The target was a peptidyl-prolyl cis-trans isomerase from Bacteroidota, a member of the enzyme class that interconverts cis and trans peptide bonds preceding proline.

Target sequence: MTESGSGLRYMIYEEGNGLTAKKGILATINYSIKVITGDIVYSSRQDGPLTFIVGKGEVISGLEEGILLLNVGDKAKFIIPSHLAYGLVGDGNLIPAKTTLIYDIELLNLKQPN

The site consisted mostly of loops, including target residues G5–S6, K56–I60 and P81–V89, bordered by strands bearing Y31, I33 and L50–F52. The binder was a 92-residue minibinder whose starting sequence could not be placed reliably on the target.

Starting binder sequence: LSIKVTSATVEESDEEGGHTQYLVSVTASKVDLDEDSAIDPDDFEGKTFKLNVVKDPSGKLWAFIPDPDAPGPRTSRLDEDEFDLNLREILQ

Predicted complex (target, then binder):
């Protein structure tokens, strides 16, 4: 895996050939999120794909950084320390405080926001 | 999203990866949300709650309020410009 200067670790394990994500674009992803202990706490299989505008703070900082590395069609794994995730508070639900997360991401689509 | 606070106390801090994380207890007087937010301001206004604040390596401050009613990857993250609160003076 590669580690960035922020502490984000990542590996693109399947490469697509589409456009690269950038700030201001509307991204759609499949995701599987687990705590470092191996339990999946959220997934797009249960809740459907997530669509968000890159760079607007709609997702955690680790994903905001990580998505910029991806092309449409990429599948990647991100190991996201708590300072890039839900910090010392957690998400008030299934993610405890001070928890490292594993995001398994497929970038499905990019388009201009309305 | 903006938050007006009446009090804030740093309860915990931690440094990792060139970032500083702070656990801040705040009492909010008013929370203004974007129209598409699932966060209910009545859950926060007039109450004391915990806020995650992060100082990045460039020195910029970020905060967020997780949305308990949205899919897990979604959050509402705020720049320090979006607080009616001087986070720098409180956090040193």
């Amino acid at each position: 895996m590669t580690e960035s200067g922020s502490g984000l670790r990542y590996m693109i394990y399947e490469e697509g050939n589409g456009l690269t994500a950038k700030k201001g674009i509307l991204a759609t992803i499949n995701y599987s999120i687990k705590v470092i202990t191996g339990d999946i706490v959220y997934s797009s299989r249960q809740d459907g794909p997530l669509t968000f505008i890159v760079g607007k703070g709609e997702v955690i900082s680790g994903l905001e950084e990580g998505i910029l590395l991806l092309n449409v069609g990429d599948k990647a794994k991100f190991i996201i320390p708590s300072h890039l995730a839900y910090g010392l508070v957690g998400d008030g639900n299934l993610i405890p405080a001070k928890t490292t997360l594993i995001y398994d991401i497929e970038l499905l689509n990019l388009k201009q926001p309305n | 999203l903006s938050i007006k606070v009446t009090s804030a106390t740093v309860e915990e801090s931690d440094e990792e990866g060139g970032h500083t994380q702070y656990l801040v207890s705040v009492t909010a007087s008013k929370v203004d949300l974007d129209e598409d937010s699932a966060i209910d301001p009545d859950d926060f206004e007039g109450k004391t709650f915990k806020l995650n604040v992060v100082k990045d390596p460039s020195g910029k401050l970020w905060a967020f309020i997780p949305d308990p009613d949205a899919p897990g990857p979604r959050t509402s993250r705020l720049d320090e410009d979006e607080f009616d609160l001087n986070l720098r003076e409180i956090l040193q």

All structures and outcomes below are model predictions, not experimental measurements. Each design applied binder substitutions to the baseline, the best design up to that point, and was compared with it.

## Design 1: Q21T

Q21T, in the binder's second strand, left predicted binding unchanged. The small, branched threonine lay against target L88, but the uncertain starting pose allowed no comparison with glutamine. The substitution was not kept.

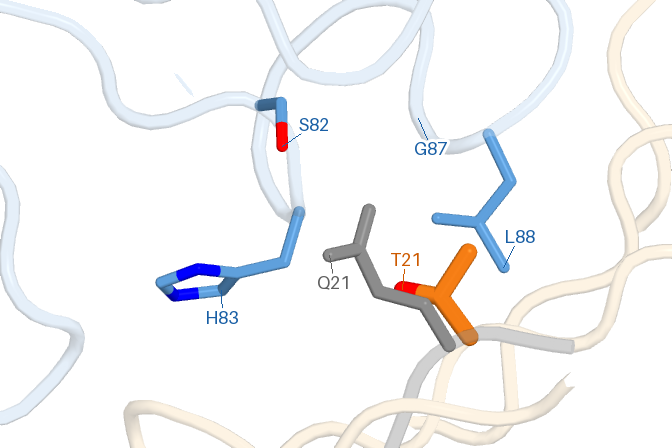
Q21T near target S82, H83, G87 and L88, with the old side chain gray, the new one orange and target residues blue. Dashes in these pictures mark polar contacts in a single prediction; only those that persist from model to model count as bonds in the text.

## Design 2: E16L and Q21Y

With E16L and Q21Y, in the first and second strands, predicted binding was reduced. Neither this design nor the baseline had a dependable pose, so contacts offered no explanation. Both substitutions were dropped.

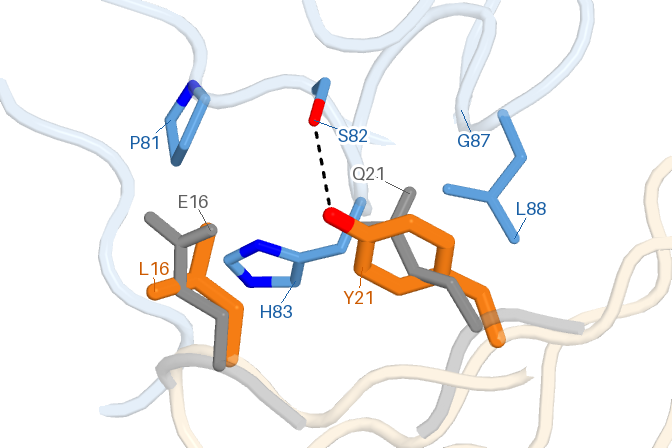
Q21Y and E16L near target P81, S82, H83, G87 and L88.

## Design 3: G17N

G17N improved predicted binding. The binder now adopted a defined position, with the new loop asparagine against target S6 and G7. Replacing glycine may have both restrained the loop and supplied a small polar group suited to this stretch of target. This became the baseline.

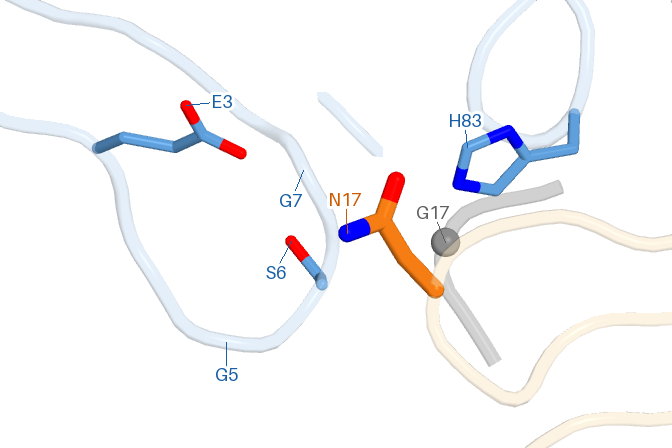
G17N near target G5, S6, G7 and H83.

## Design 4: Q21M and T75V

Predicted affinity rose when Q21M was combined with T75V. Binder Q21 had hydrogen-bonded to target S82 and the H83 backbone while contacting H83 and L88. Methionine gave up those bonds but lay across target S82, H83, G87 and L88.

In a binder loop, V75 preserved threonine's backbone hydrogen bond to target E58 and its contacts with V59 and I60, and also reached Y86. Elsewhere, binder N52 gained a hydrogen bond to the target Y86 backbone. Both new side chains plausibly suited their partly nonpolar surroundings, although their contributions could not be separated. Both were carried forward.

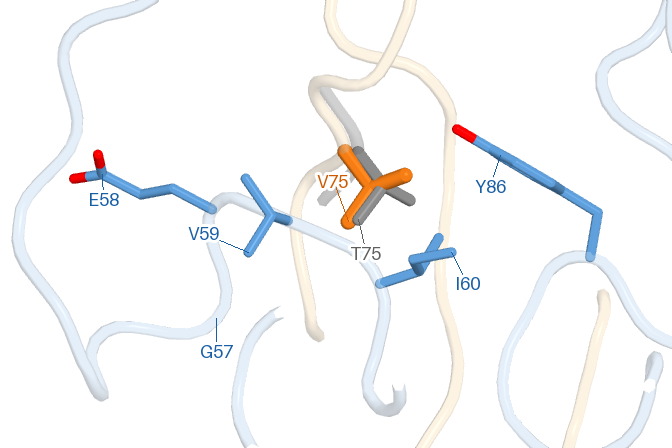
T75V near target E58, V59, I60 and Y86.

## Design 5: M21Y and R77V

M21Y together with R77V sharply reduced predicted binding. The model could no longer position the binder with certainty. Binder M21 had covered the patch around target H83 and L88, while R77, in the fifth strand, had formed a backbone hydrogen bond with target G57. A rigid ring may fit poorly at position 21, as in design 2, but tyrosine was never tested alone. The baseline stood.

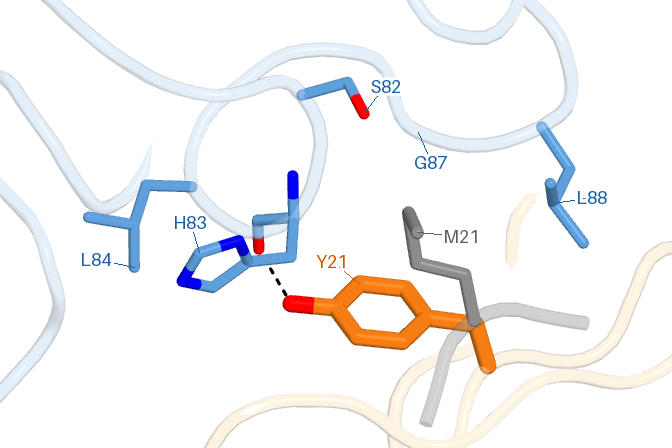
M21Y near target S82, H83, G87 and L88.

## Design 6: W62N

W62N made no appreciable difference to computed binding. The fourth-strand tryptophan had only grazed target S61, and asparagine made no lasting contact, suggesting that the large ring added little to the interface. Binder E16 gained a hydrogen bond to target H83, while binder R77 lost its bond to target G57. Tryptophan was retained.

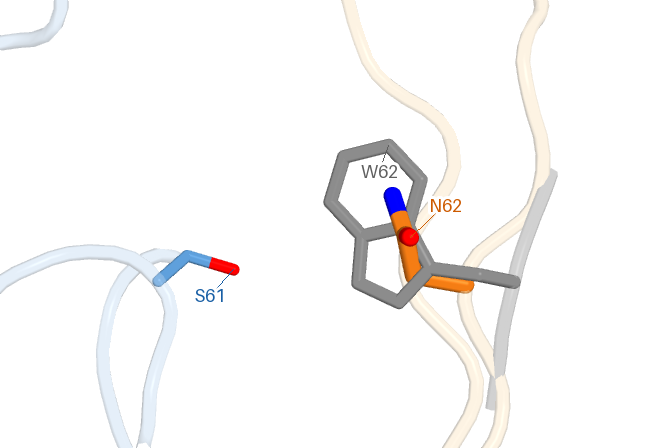
W62N near target S61.

## Design 7: E16I and S76Q

After E16I and S76Q, predicted affinity stayed level. Isoleucine rested against target H83 as glutamate had, and glutamine in the fifth strand, like serine, only brushed target G57. Neither offered a new interaction, and neither was adopted.

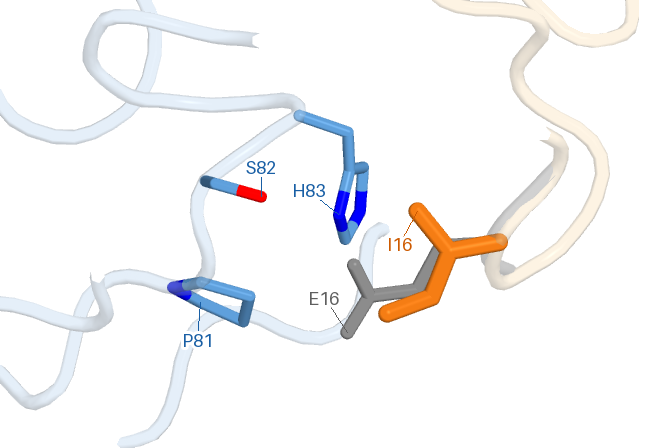
E16I near target P81, S82 and H83.

## Design 8: L1K, D14A and P71K

The design carrying L1K, D14A and P71K was superior by the score. In the first strand, A14 still contacted target L88 but lacked aspartate's salt bridge to target K98. The loop lysine at position 71 skimmed target Y31 and D47–L50, where proline had made no persistent contact. Binder position 1 remained off the interface, and binder D36 came near the like-charged target E58.

These contacts did not clearly explain the gain. Alanine may suit a leucine neighbor better than a carboxylate does, but no substitution was isolated. All three entered the baseline.

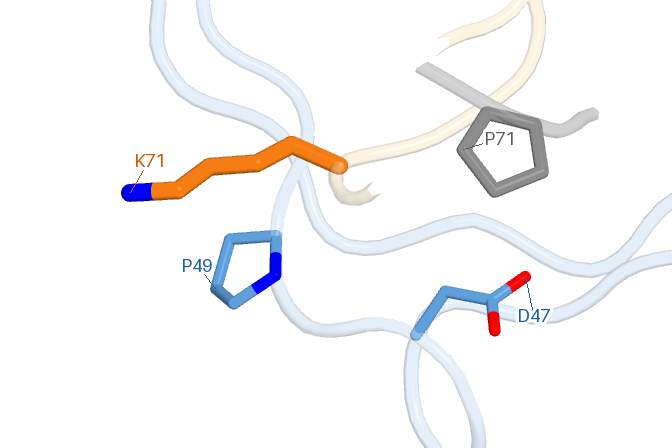
P71K near target D47 and P49, with the old binder superimposed on the new pose.

## Design 9: N17L, M21V and R74F

Computed binding went down steeply with N17L, M21V and R74F. No reliable pose remained. Binder N17 had hydrogen-bonded to the backbone of target G5 and S6. Binder loop residue R74 had contacted target L50, hydrogen-bonded to the T51 backbone and formed a salt bridge with E58.

Leucine and phenylalanine side chains cannot make such polar interactions, and valine lacks methionine's reach. Any of these losses could have contributed, and the set was discarded.

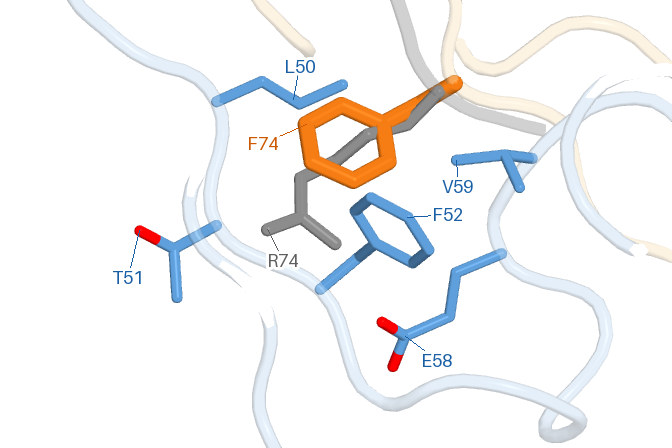
R74F near target L50, T51 and E58.

## Design 10: P66A and S76A

P66A and S76A were jointly predicted to boost binding. Local contacts hardly changed: the loop alanine at position 66 met target Y86 and D91 as proline had, and A76 still only skirted target G57.

Further away, binder E16 gained hydrogen bonds to the target S82 and H83 backbone, and binder D36 formed a salt bridge with target K56. Binder H19 lost contact with target S6, and binder R74 lost its salt bridge to target E58. The benefit may therefore have come from a small adjustment in how the binder sat. Both substitutions were kept.

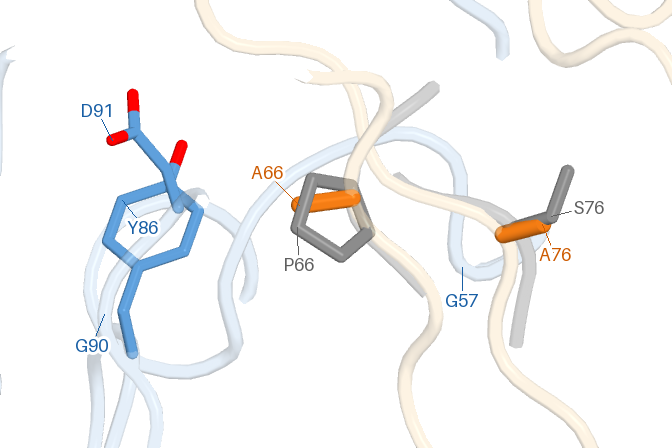
P66A and S76A near target G57, Y86 and D91.

## Design 11: R77M

R77M lowered predicted affinity. Methionine maintained the backbone hydrogen bond to target G57 and added contacts with target I60 and S61, while binder F64 came against target Y86. However, binder N17 lost its hydrogen bond to target G5. The extra nonpolar contact apparently did not offset that loss or the removal of a positive charge. Arginine stayed.

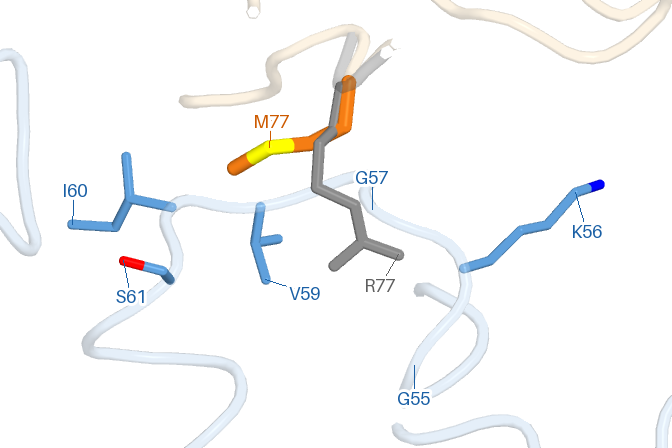
R77M near target G57, I60 and S61.

## Design 12: Q92N

Q92N, at the binder's C terminus, was inferior by the score. Neither amide side chain engaged the target consistently, and the only new contact was between binder F64 and target Y86. The contacts did not account for the decline, and the substitution was set aside.

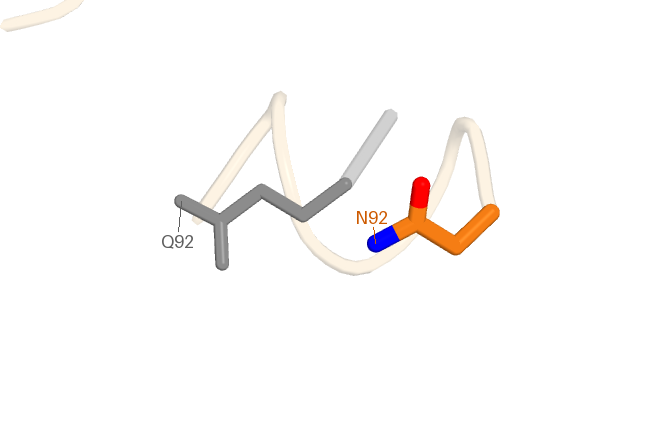
Q92N, with the old binder superimposed on the new pose and no target residue close enough to draw.

## Design 13: F64Y

F64Y was predicted to diminish binding. The fourth-strand phenylalanine had made marginal contact with target S61, whereas tyrosine pressed against target I60. Its hydroxyl gained no hydrogen bond to the target and may have been poorly accommodated beside a nonpolar residue. Phenylalanine was retained.

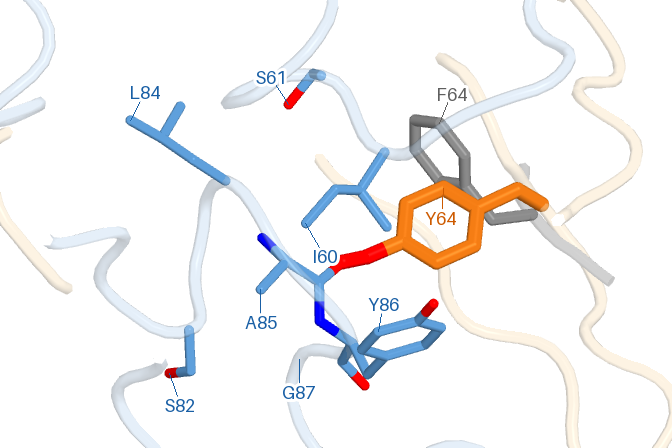
F64Y near target I60, S61 and Y86.

## Design 14: K1Q and N52Y

With K1Q and N52Y, predicted affinity fell greatly. The binder's placement became uncertain. Binder K1 had been at the fringe of target K56, whereas N52, in the third strand, had hydrogen-bonded to the target Y86 backbone and contacted V89. Replacing this compact amide with a bulky ring was the likelier cause, though it was not tested separately. Neither substitution was kept.

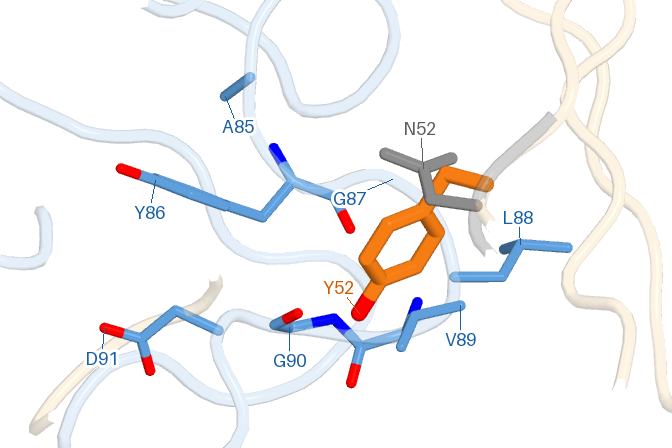
N52Y near target Y86, G87 and V89, with the variant superimposed on the earlier design's pose.

## Design 15: E16L, D36W and N52K

Combining E16L, D36W and N52K reduced predicted binding by a large margin. Binder L16 still touched target H83 but lost glutamate's hydrogen bonds to S82 and H83. In a binder loop, W36 made no stable contact, removing both the salt bridge to target K56 and the like-charge approach to E58. Binder K52 hydrogen-bonded to the backbone of target A85 instead of Y86, and lay along Y86, G87 and V89.

Binder R74 regained its salt bridge to target E58, but binder N17 lost its bond to target G5. The net loss of polar interactions probably mattered. The isoleucine tolerated at position 16 in design 7 had been tested before glutamate formed these hydrogen bonds in the baseline. All three substitutions were rejected.

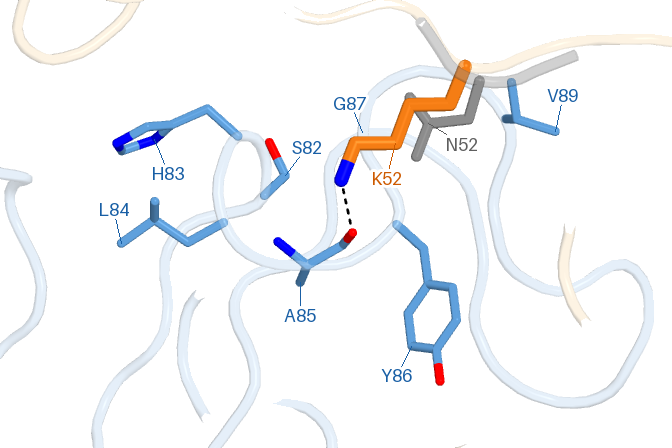
N52K near target A85, Y86, G87 and V89.

## Design 16: A14G and E16D

For A14G with E16D, computed binding went down. Glycine left only slight contact with target L88. Aspartate kept the charge and the contact with target H83, but seemed too short to reproduce glutamate's hydrogen bonds. Binder N17 also lost its bonds to target G5 and S6. The two effects could not be separated, and the baseline was kept.

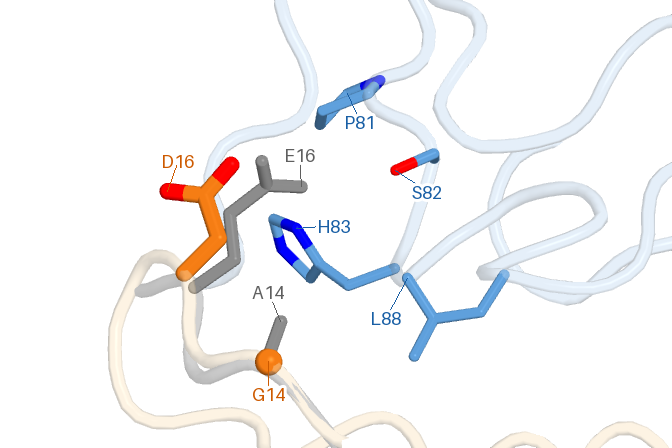
E16D and A14G near target S82, H83 and L88.

## Design 17: K50H

Predicted binding was essentially unchanged by K50H. Both side chains lay against target V89 from the binder's third strand, suggesting that this contact did not depend on lysine's charge. Lysine remained.

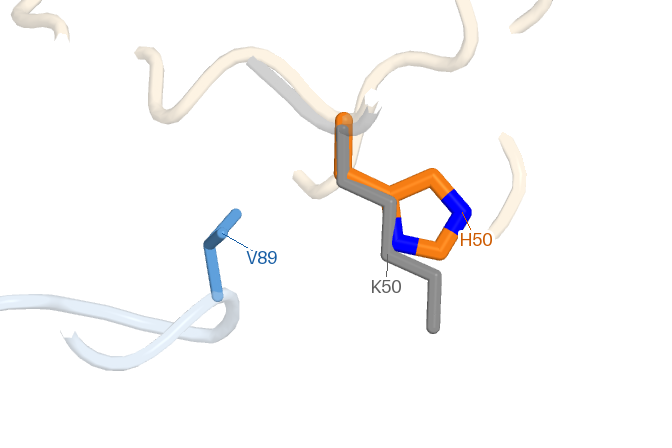
K50H near target V89.

## Design 18: E12D

E12D held computed binding at about the same level. The shorter first-strand side chain kept its contact with target L88 but lost the salt bridge to target K98, implying that this ion pair contributed little. The substitution was not carried forward.

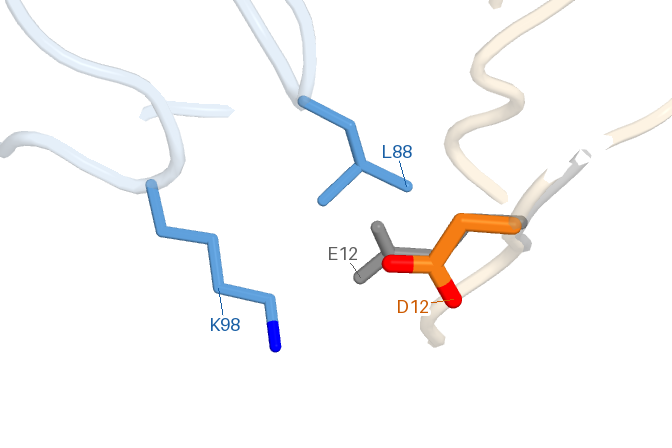
E12D near target L88 and K98.

## The resulting binder

Design 10 was the best overall, with a confidently modelled interface and predicted binding far above that of the start. It carried L1K, D14A, G17N, Q21M, P66A, P71K, T75V and S76A.

Final binder sequence: KSIKVTSATVEESAEENGHTMYLVSVTASKVDLDEDSAIDPDDFEGKTFKLNVVKDPSGKLWAFIADPDAKGPRVARLDEDEFDLNLREILQ

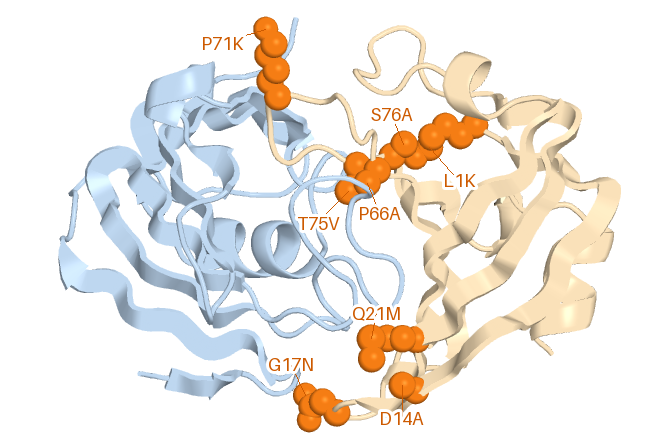
The final complex, with the target pale blue, the binder pale orange and side chains that differ from the start shown as orange spheres.

## What the predictions favored

Around target H83, L88 and V89, the predictions favored modest nonpolar side chains: alanine at binder position 14 and flexible methionine at 21, alongside L23. A second nonpolar region placed binder V75 against target V59 and Y86, and binder P73 against target Y31, I33 and L50. Alanine was preferred at binder positions 66 and 76, as a pair.

Target backbone was best met by polar side chains of suitable length. Binder N17 bonded to target G5 and S6, and G17N was the only substitution to improve predicted binding by itself. Binder E16 bonded to target S82 and H83, N52 to target Y86, and R74 to target T51. The main chain of binder V75 and R77 paired with target E58 and G57, while binder D34 and D36 complemented target K56. Salt bridges to target K98 appeared dispensable, and binder positions 50 and 62 tolerated the replacements tried.

The predictions argued against tyrosine at binder position 64 and methionine at 77, despite their added contacts, and against Q92N for reasons that remained unclear. On the weaker evidence of combined substitutions, they also disfavored aromatic rings at binder positions 21, 36, 52 and 74, smaller residues at 14 and 16, and replacing the side chains that hydrogen-bonded to the target backbone.